# Varying a nanobody against TsaE

A phenylalanine sits on a helix of TsaE, with glutamates along the same helix and an isoleucine on a neighboring strand. This mix of oily and acidic surface was the site for a 115-residue nanobody designed against TsaE, the tRNA threonylcarbamoyladenosine biosynthesis protein from Methylacidiphilum. All structures and outcomes described here were computed, and none was measured.

Target sequence: MNSEVSIISRSPKETIEFGKSLVQDARGGEVFALIGELGAGKTQIVKGAAIALGIEAEVTSPTFNIVHCYEAKNKTLYHIDLYRIEKLEGSLRLYIEEILHSKEICFIEWPGSIEQLLPPWTQYWQISIISENERKIIRLR

Starting nanobody: QLQLVESGGGLVQAGGSMRLSCAASRNIANTLMGWHRQAPGKQRELVAKIYLSSTEYADSVKGRFTISRDNTKNTVYLQMNSLKVEDTAVYYCAAYVGGGLEIYWGQGTQVTVSS

Predicted structure:
């Protein structure tokens, strides 16, 4: 584990700024697995990434739709939320596998049910609640 | 695409103070920045890091070293007080880009603490 890659966010705005920093120099194909309890700020990180990529649509949690696709000019962002999925099977599994290898940027909330499907270049980020306004964000692998 | 230039190192007596600077070639306001050091015969180690409003320190330097920055100058500082002989090392500025996917390093500046 590389403990040198960790930060403390002191507000929702700083969590959004962190999301922007993740994709600042993105080339395409990056996969970010976000791990954290409900309300830790996973969707705020995705909002930051979307802003940095020039996406004007409002980013919302895809908990019920599982996958949201956002586009801006020449860039596509996939936002996947597997909170409601205990086992990924069938055509949904095939679709998510296709997204994960698509050369587009992908954020996954609640990745537990698909860890075996994630590409080897996946970045795992843990978001932990320290206090009301503070989050610790650490790269696990 | 990002150059880092350290300055401020040199020879100092134990108990003394020294301030290191790291000038960046681009805006670093949203960049995780750090100071590392490498003593002779040892591996490079993290000394301090700063991101937005937050700072963190290695246990060996807590209370003696302070990391800070001036975003208008794209510069990060390391104020080193109560210096010890074991602080002798080459000090490197680092910028972590893309969540640490790429780490940009300066050329380093030597700090030598004599007894």
């Amino acid at each position: 584990m590389n403990s040198e890659v960790s930060i403390i966010s002191r507000s929702p705005k700083e969590t959004i700024e962190f999301g922007k920093s993740l994709v600042q120099d993105a080339r395409g194909g990056e996969v970010f697995a976000l791990i954290g309890e409900l309300g830790a700020g996973k969707t705020q990180i995705v909002k930051g990434a979307a802003i940095a990529l020039g996406i004007e649509a409002e980013v919302t949690s895809p908990t019920f739709n599982i996958v949201h696709c956002y586009e801006a000019k020449n860039k596509t962002l996939y936002h996947i939320d597997l909170y409601r999925i205990e086992k990924l099977e069938g055509s949904l599994r095939l679709y998510i596998e296709e997204i994960l290898h698509s050369k587009e940027i992908c954020f996954i909330e609640w990745p537990g049910s698909i860890e075996q499907l994630l590409p080897p270049w996946t970045q795992y980020w843990q978001i932990s609640i320290i206090s009301e306004n503070e989050r610790k964000i650490i790269r696990l692998r | 695409q990002l150059q880092l230039v350290e300055s401020g190192g040199g020879l100092v007596q134990a108990g003394g103070s020294m301030r290191l600077s790291c000038a960046a070639s681009r805006n670093i306001a949203n960049t995780l920045m750090g100071w590392h050091r490498q003593a002779p015969g040892k591996q490079r180690e993290l000394v301090a890091k700063i991101y937005l409003s937050s700072t963190e320190y290695a246990d060996s330097v807590k209370g003696r070293f302070t990391i800070s920055r001036d975003n208008t100058k794209n510069t990060v500082y390391l104020q080193m007080n109560s210096l010890k002989v074991e602080d002798t090392a080459v000090y490197y500025c680092a910028a972590y880009v893309g969540g640490g996917l790429e780490i940009y390093w300066g050329q380093g500046t030597q700090v030598t603490v004599s007894s």

Residues are numbered sequentially along each chain, without an antibody numbering scheme. A script chose the changes, and each candidate was built from and compared with the best design so far, called the template.

1. L52Y + Y96K changed two of the nanobody's binding loops. In CDR2, L52 had rested against target E14 and E17, and in CDR3, Y96 had lain on target V5. The result was a large predicted loss. The candidate could not be placed reliably on the target, so its contacts were unknown, and neither change could be singled out.

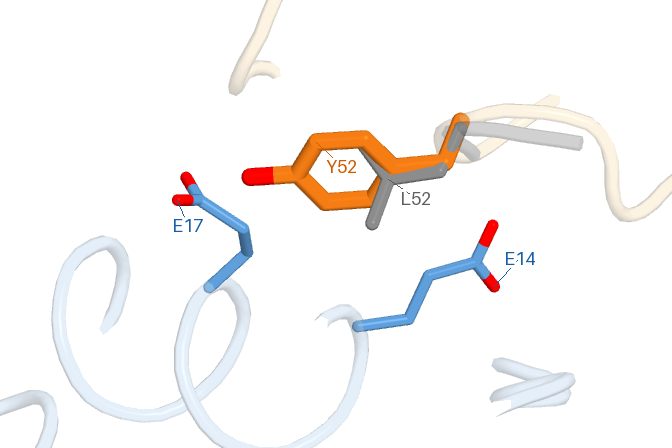
L52Y is laid onto the template's pose near target E14 and E17, with the old side chain gray, the new one orange and target residues blue. Here and below, any dashes link polar atoms that lie close in one sampled model; some don't hold up in repeat predictions, and the text doesn't count them.

2. L32E replaced a CDR1 leucine that had touched I7 on the target strand. The calculation strongly disfavored it and gave no dependable arrangement of the complex. A charged glutamate probably paid to shed its water beside the isoleucine and received little in return.

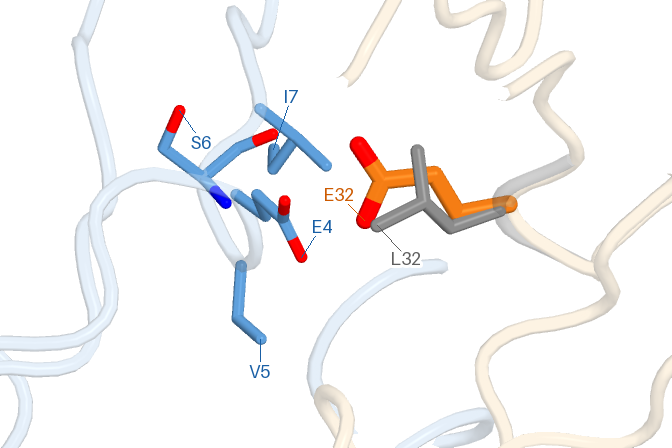
L32E is overlaid on the template's pose beside target E4, V5, S6 and I7.

3. Y96W + E102D altered CDR3, where Y96 had contacted target V5 and E102 had no consistent partner. Predicted binding was essentially unchanged, and the template was kept. W96 only grazed V5, and D102 also lacked a partner, so the larger ring seemed to add nothing useful.

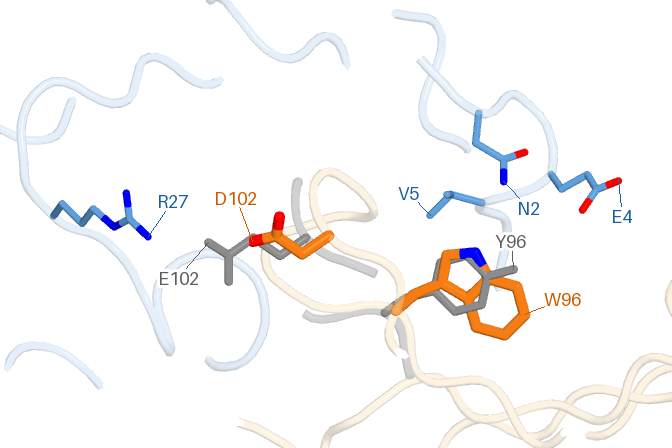
Y96W and E102D are shown with target N2, E4, V5 and R27.

4. S53N + S54D replaced neighboring CDR2 serines. S53 had hydrogen-bonded to target E14, while S54 had nestled against target I8 and bonded to its backbone and to target R10. The pair was predicted to impair binding severely, and the model left the nanobody's position uncertain. Longer side chains may have spoiled these close polar contacts, though their separate effects were unresolved.

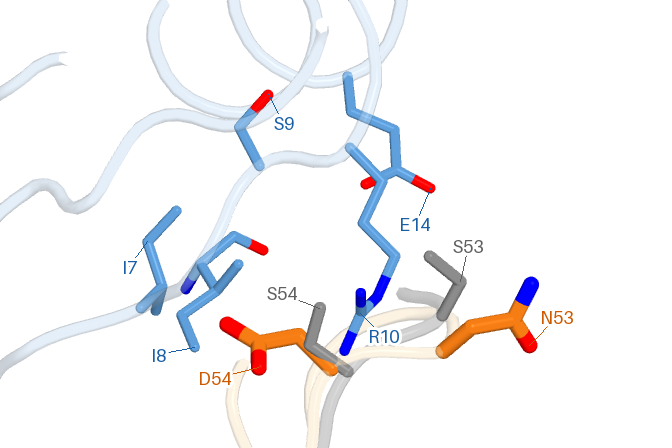
S53N and S54D are laid onto the template's pose near target I8, R10 and E14.

5. S54W changed only the serine that had bonded to target R10 and the backbone of I8. It was expected to hurt greatly, and no trustworthy pose emerged. Tryptophan lacks serine's hydroxyl and was probably too bulky to lie so close to the strand.

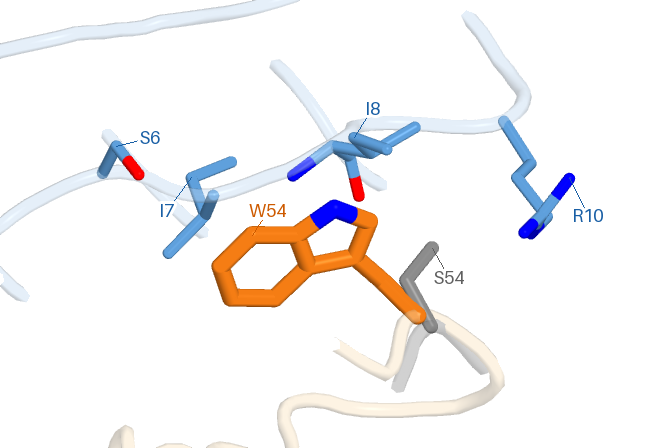
S54W is overlaid on the template's pose with target S6, I7, I8 and R10.

6. S53D exchanged the serine that had hydrogen-bonded to target E14. It was predicted to destabilize the complex sharply, leaving no reliable contacts to inspect. Aspartate normally cannot donate a side-chain hydrogen bond to glutamate, and the like charges probably repelled each other.

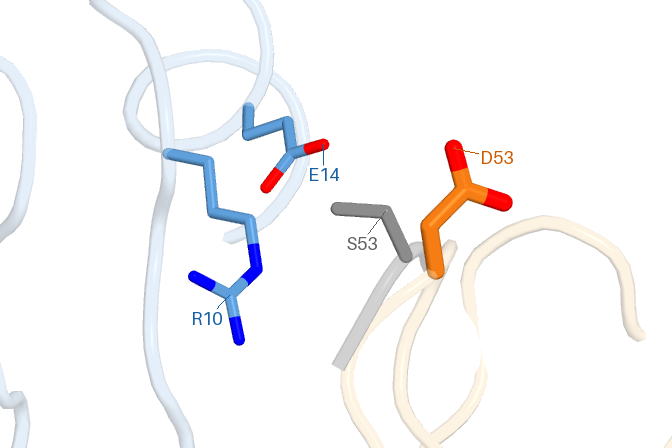
S53D appears beside target R10 and E14.

7. G99S added a side chain to a CDR3 glycine whose backbone had bonded to target R139. The predicted loss was large, and the binding geometry became uncertain. The loop may have needed a backbone shape that glycine adopts easily, or there may have been no room for a side chain.

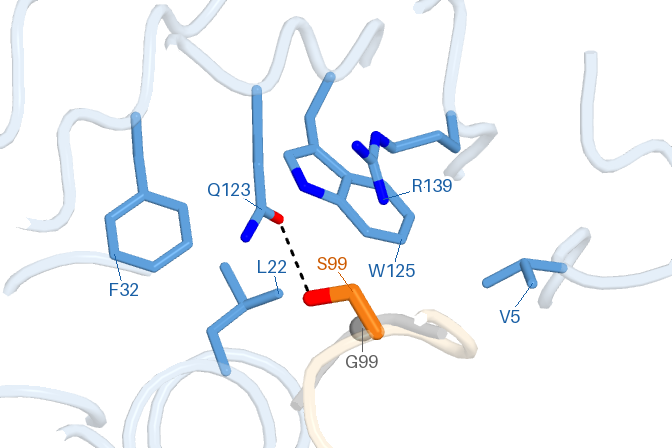
G99S is shown among target V5, L22, F32, Q123, W125 and R139.

8. N30R replaced a CDR1 asparagine that had leaned on target E17 and S21 and bonded to the E17 backbone. It was heavily disfavored by the calculation, which found no convincing placement. Although arginine can pair with glutamate, its length may have been hard to fit against the helix.

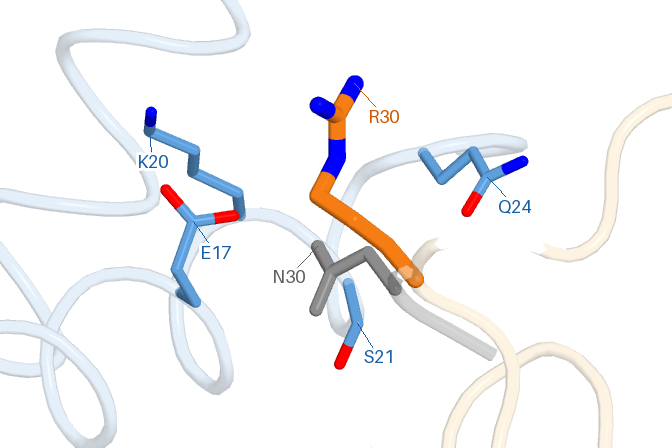
N30R is shown with target E17, K20, S21 and Q24.

9. Y51K + Y96K turned two tyrosines into lysines. Y51 in CDR2 had covered target I7 and F18 and bonded to the backbone of E17 and F18, while Y96 had touched target V5. The pair was expected to hurt badly, and the complex could not be modelled with confidence. Trading rings for flexible charges over hydrophobic surface was a plausible cause, but each change's share was unknown.

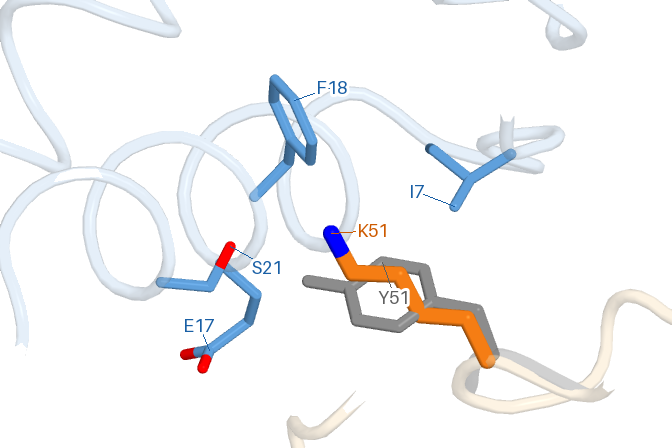
Y51K is laid onto the template's pose near target I7, E17, F18 and S21.

10. Y51W replaced that same tyrosine, with its contacts to target I7 and F18 and its bonds to the helix backbone. This was a large predicted gain, and the candidate became the template. W51 kept I7 and F18 and also reached target S9, E14 and E17. The tyrosine's hydrogen bonds disappeared, as did the one from nanobody N30 to the E17 backbone. Broader packing across strand and helix apparently outweighed them.

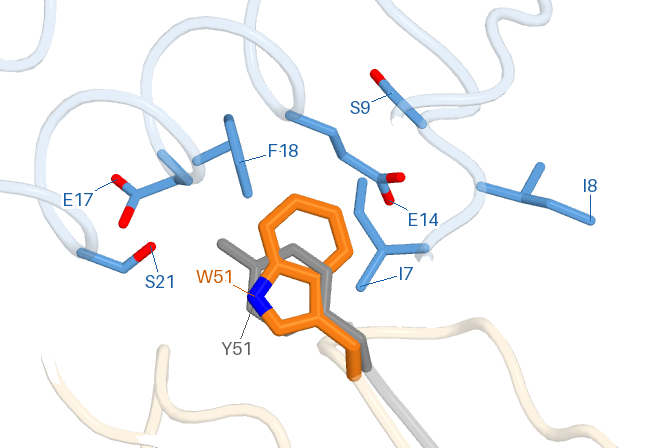
Y51W is shown among target I7, S9, E14, E17 and F18.

11. N30S shortened the CDR1 asparagine, which in the new template rested on target S21. It was predicted to impair binding and was set aside. S30 formed a hydrogen bond to target E17 but gave up S21, seemingly a poor trade in this background.

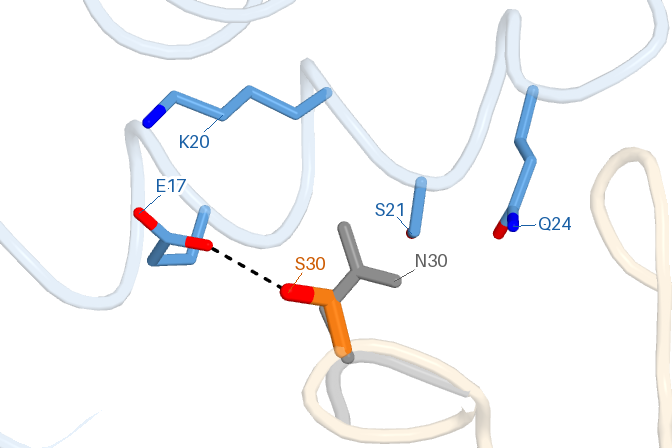
N30S appears with target E17, K20, S21 and Q24.

12. L52V trimmed the CDR2 leucine lying against target E14 and E17. The calculation strongly disfavored it. V52 reached only E14, and nanobody N30 lost its contact with target S21. Glutamates offer nonpolar stems as well as charged tips, and leucine's extra length probably let it span both.

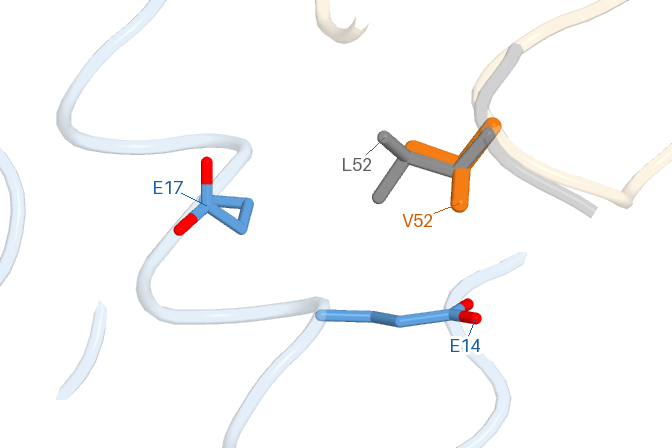
L52V is shown beside target E14 and E17.

13. G100D replaced a CDR3 glycine whose backbone bonded to target R139 in this template. It was predicted to destabilize the complex greatly. D100 merely brushed target Q123 and R139, and neighboring G99 lost its own backbone bond to R139. No salt bridge took their place, and the added side chain probably distorted the loop.

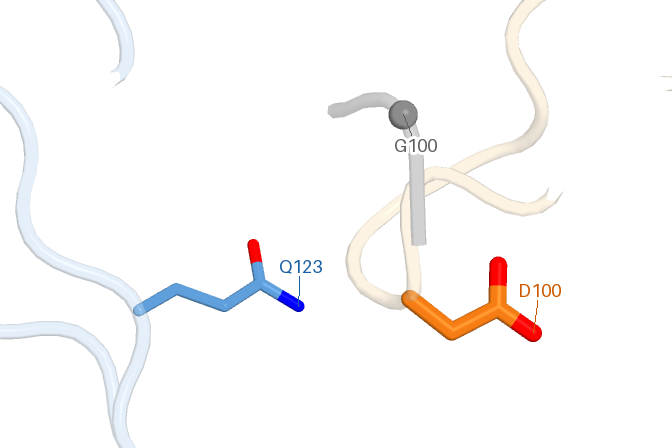
G100D is shown near target Q123, with the old nanobody laid onto the new pose.

14. N30Y put a ring in place of the asparagine touching target S21. A large predicted loss followed, with no well-defined pose. Together with the arginine result, this suggested that nanobody position 30 had little room for a large side chain.

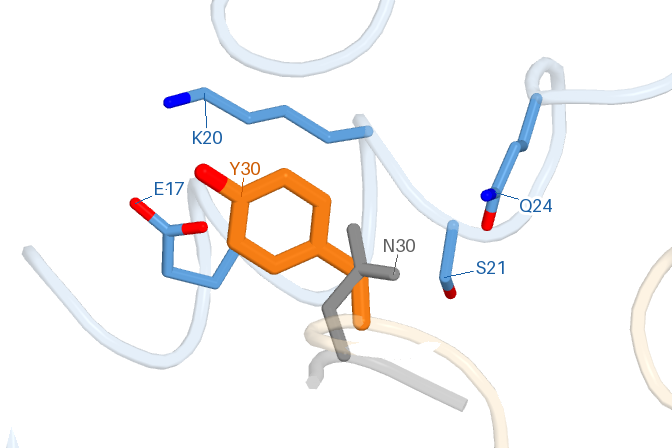
N30Y is shown with target E17, K20, S21 and Q24.

15. R26N + L32S altered CDR1, where R26 had formed a salt bridge with target D25 and L32 had sat against target I7. The pair was expected to hurt severely, and the nanobody's placement was unreliable. Removing the charge, the hydrophobic contact or both could have been responsible.

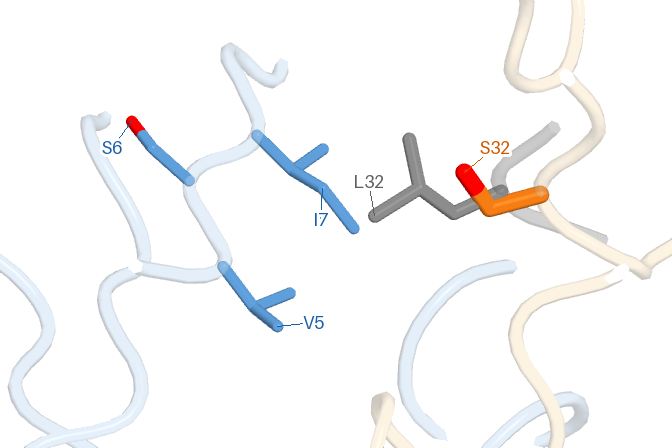
L32S appears beside target V5, S6 and I7.

16. N30S + E102H changed the asparagine on target S21 and a CDR3 glutamate that, in this template, formed a salt bridge with target R27. The pair was predicted to improve binding, and both changes were carried forward. S30 bonded to target E17, H102 lightly touched target D25 and R27, and nanobody V97 gained contact with target Q24. Since N30S alone had been disfavored, E102H appeared to help alongside it, perhaps by letting CDR3 settle differently.

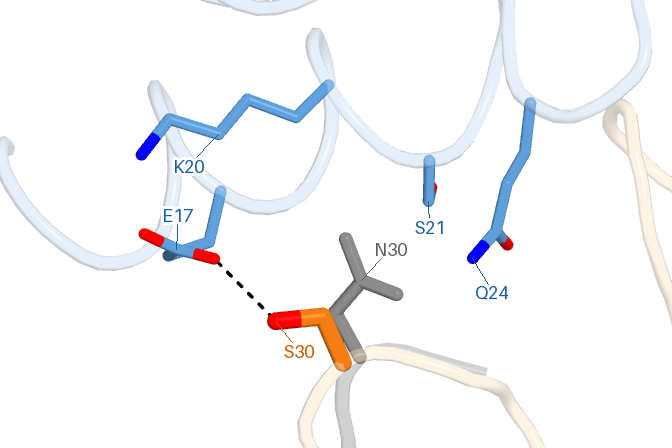
N30S is shown near target E17, K20, S21 and Q24.

17. L101A shortened a CDR3 leucine that had only skimmed target E30, Q123 and R139. It was favored by the calculation and joined the template. A101 kept faint contact with Q123 and R139. The contacts did not explain the gain, though shedding a poorly buried leucine may have eased the loop's fit.

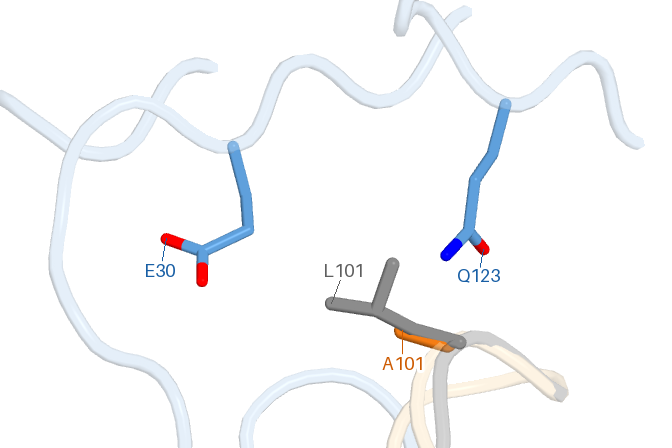
L101A is shown with target E30 and Q123.

18. H102E restored glutamate where the nanobody's histidine now bonded to the backbone of target D25. Predicted binding stayed about level, so the template kept H102. E102 made only glancing contact with target R27. Nanobody K49 gained a hydrogen bond to target S6, while nanobody L52, S53 and G98 lost contacts with target E17, E14 and S21, respectively. These shifts did not explain the tie, which suggested that histidine's earlier benefit depended on its surroundings.

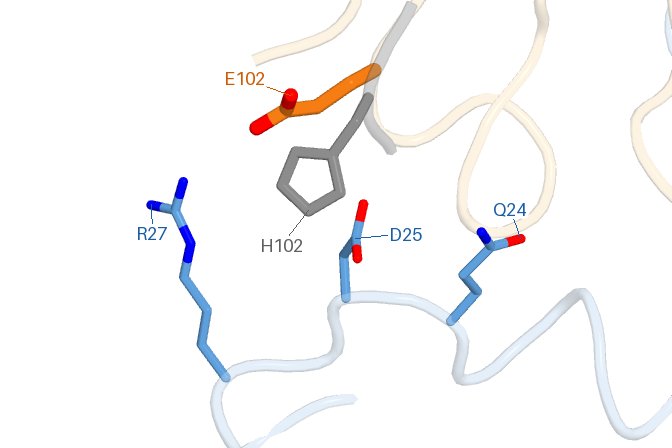
H102E appears with target Q24, D25 and R27.

The best design was candidate 17, carrying N30S + Y51W + L101A + E102H. It had a confidently modelled interface and was a large predicted gain over the start.

Final nanobody: QLQLVESGGGLVQAGGSMRLSCAASRNIASTLMGWHRQAPGKQRELVAKIWLSSTEYADSVKGRFTISRDNTKNTVYLQMNSLKVEDTAVYYCAAYVGGGAHIYWGQGTQVTVSS

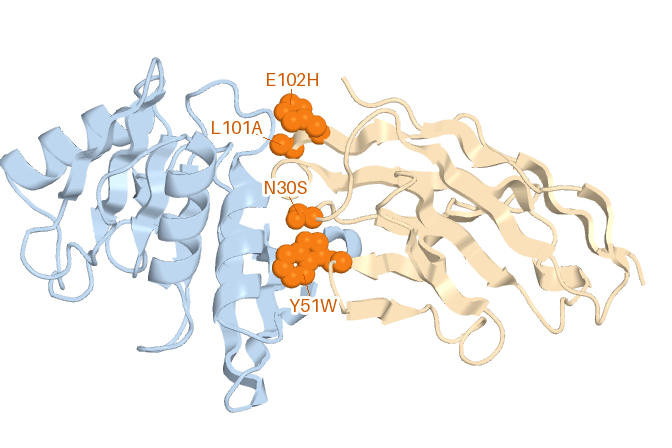
The whole final complex shows the target in pale blue and the nanobody in pale orange, with side chains that differ from the start as orange spheres.

For this target, the predictions favored a broad aromatic side chain at nanobody position 51, where tryptophan spanned target I7 on the strand and E14, E17 and F18 on the helix. Around it they favored leucine at 32 against target V5 and I7, leucine at 52 along the glutamates, and small hydroxyl side chains at 53 and 54 for bonding to target E14, R10 and the I8 backbone.

In CDR3, they favored glycines at 99 and 100 near target R139, followed by alanine over leucine at 101. Position 102 was more permissive, and position 30 suited a small polar residue, with serine's merit depending on context. The best model also retained nanobody R26 paired with target D25, K49 bonded to the backbone of target S3, E4 and S6, and Y96 against target E4 and V5, although none of these was tested alone.

The predictions disfavored acidic residues at nanobody positions 32, 53 and 100, bulky ones at 30 and 54, a shorter side chain at 52, and even a serine at 99.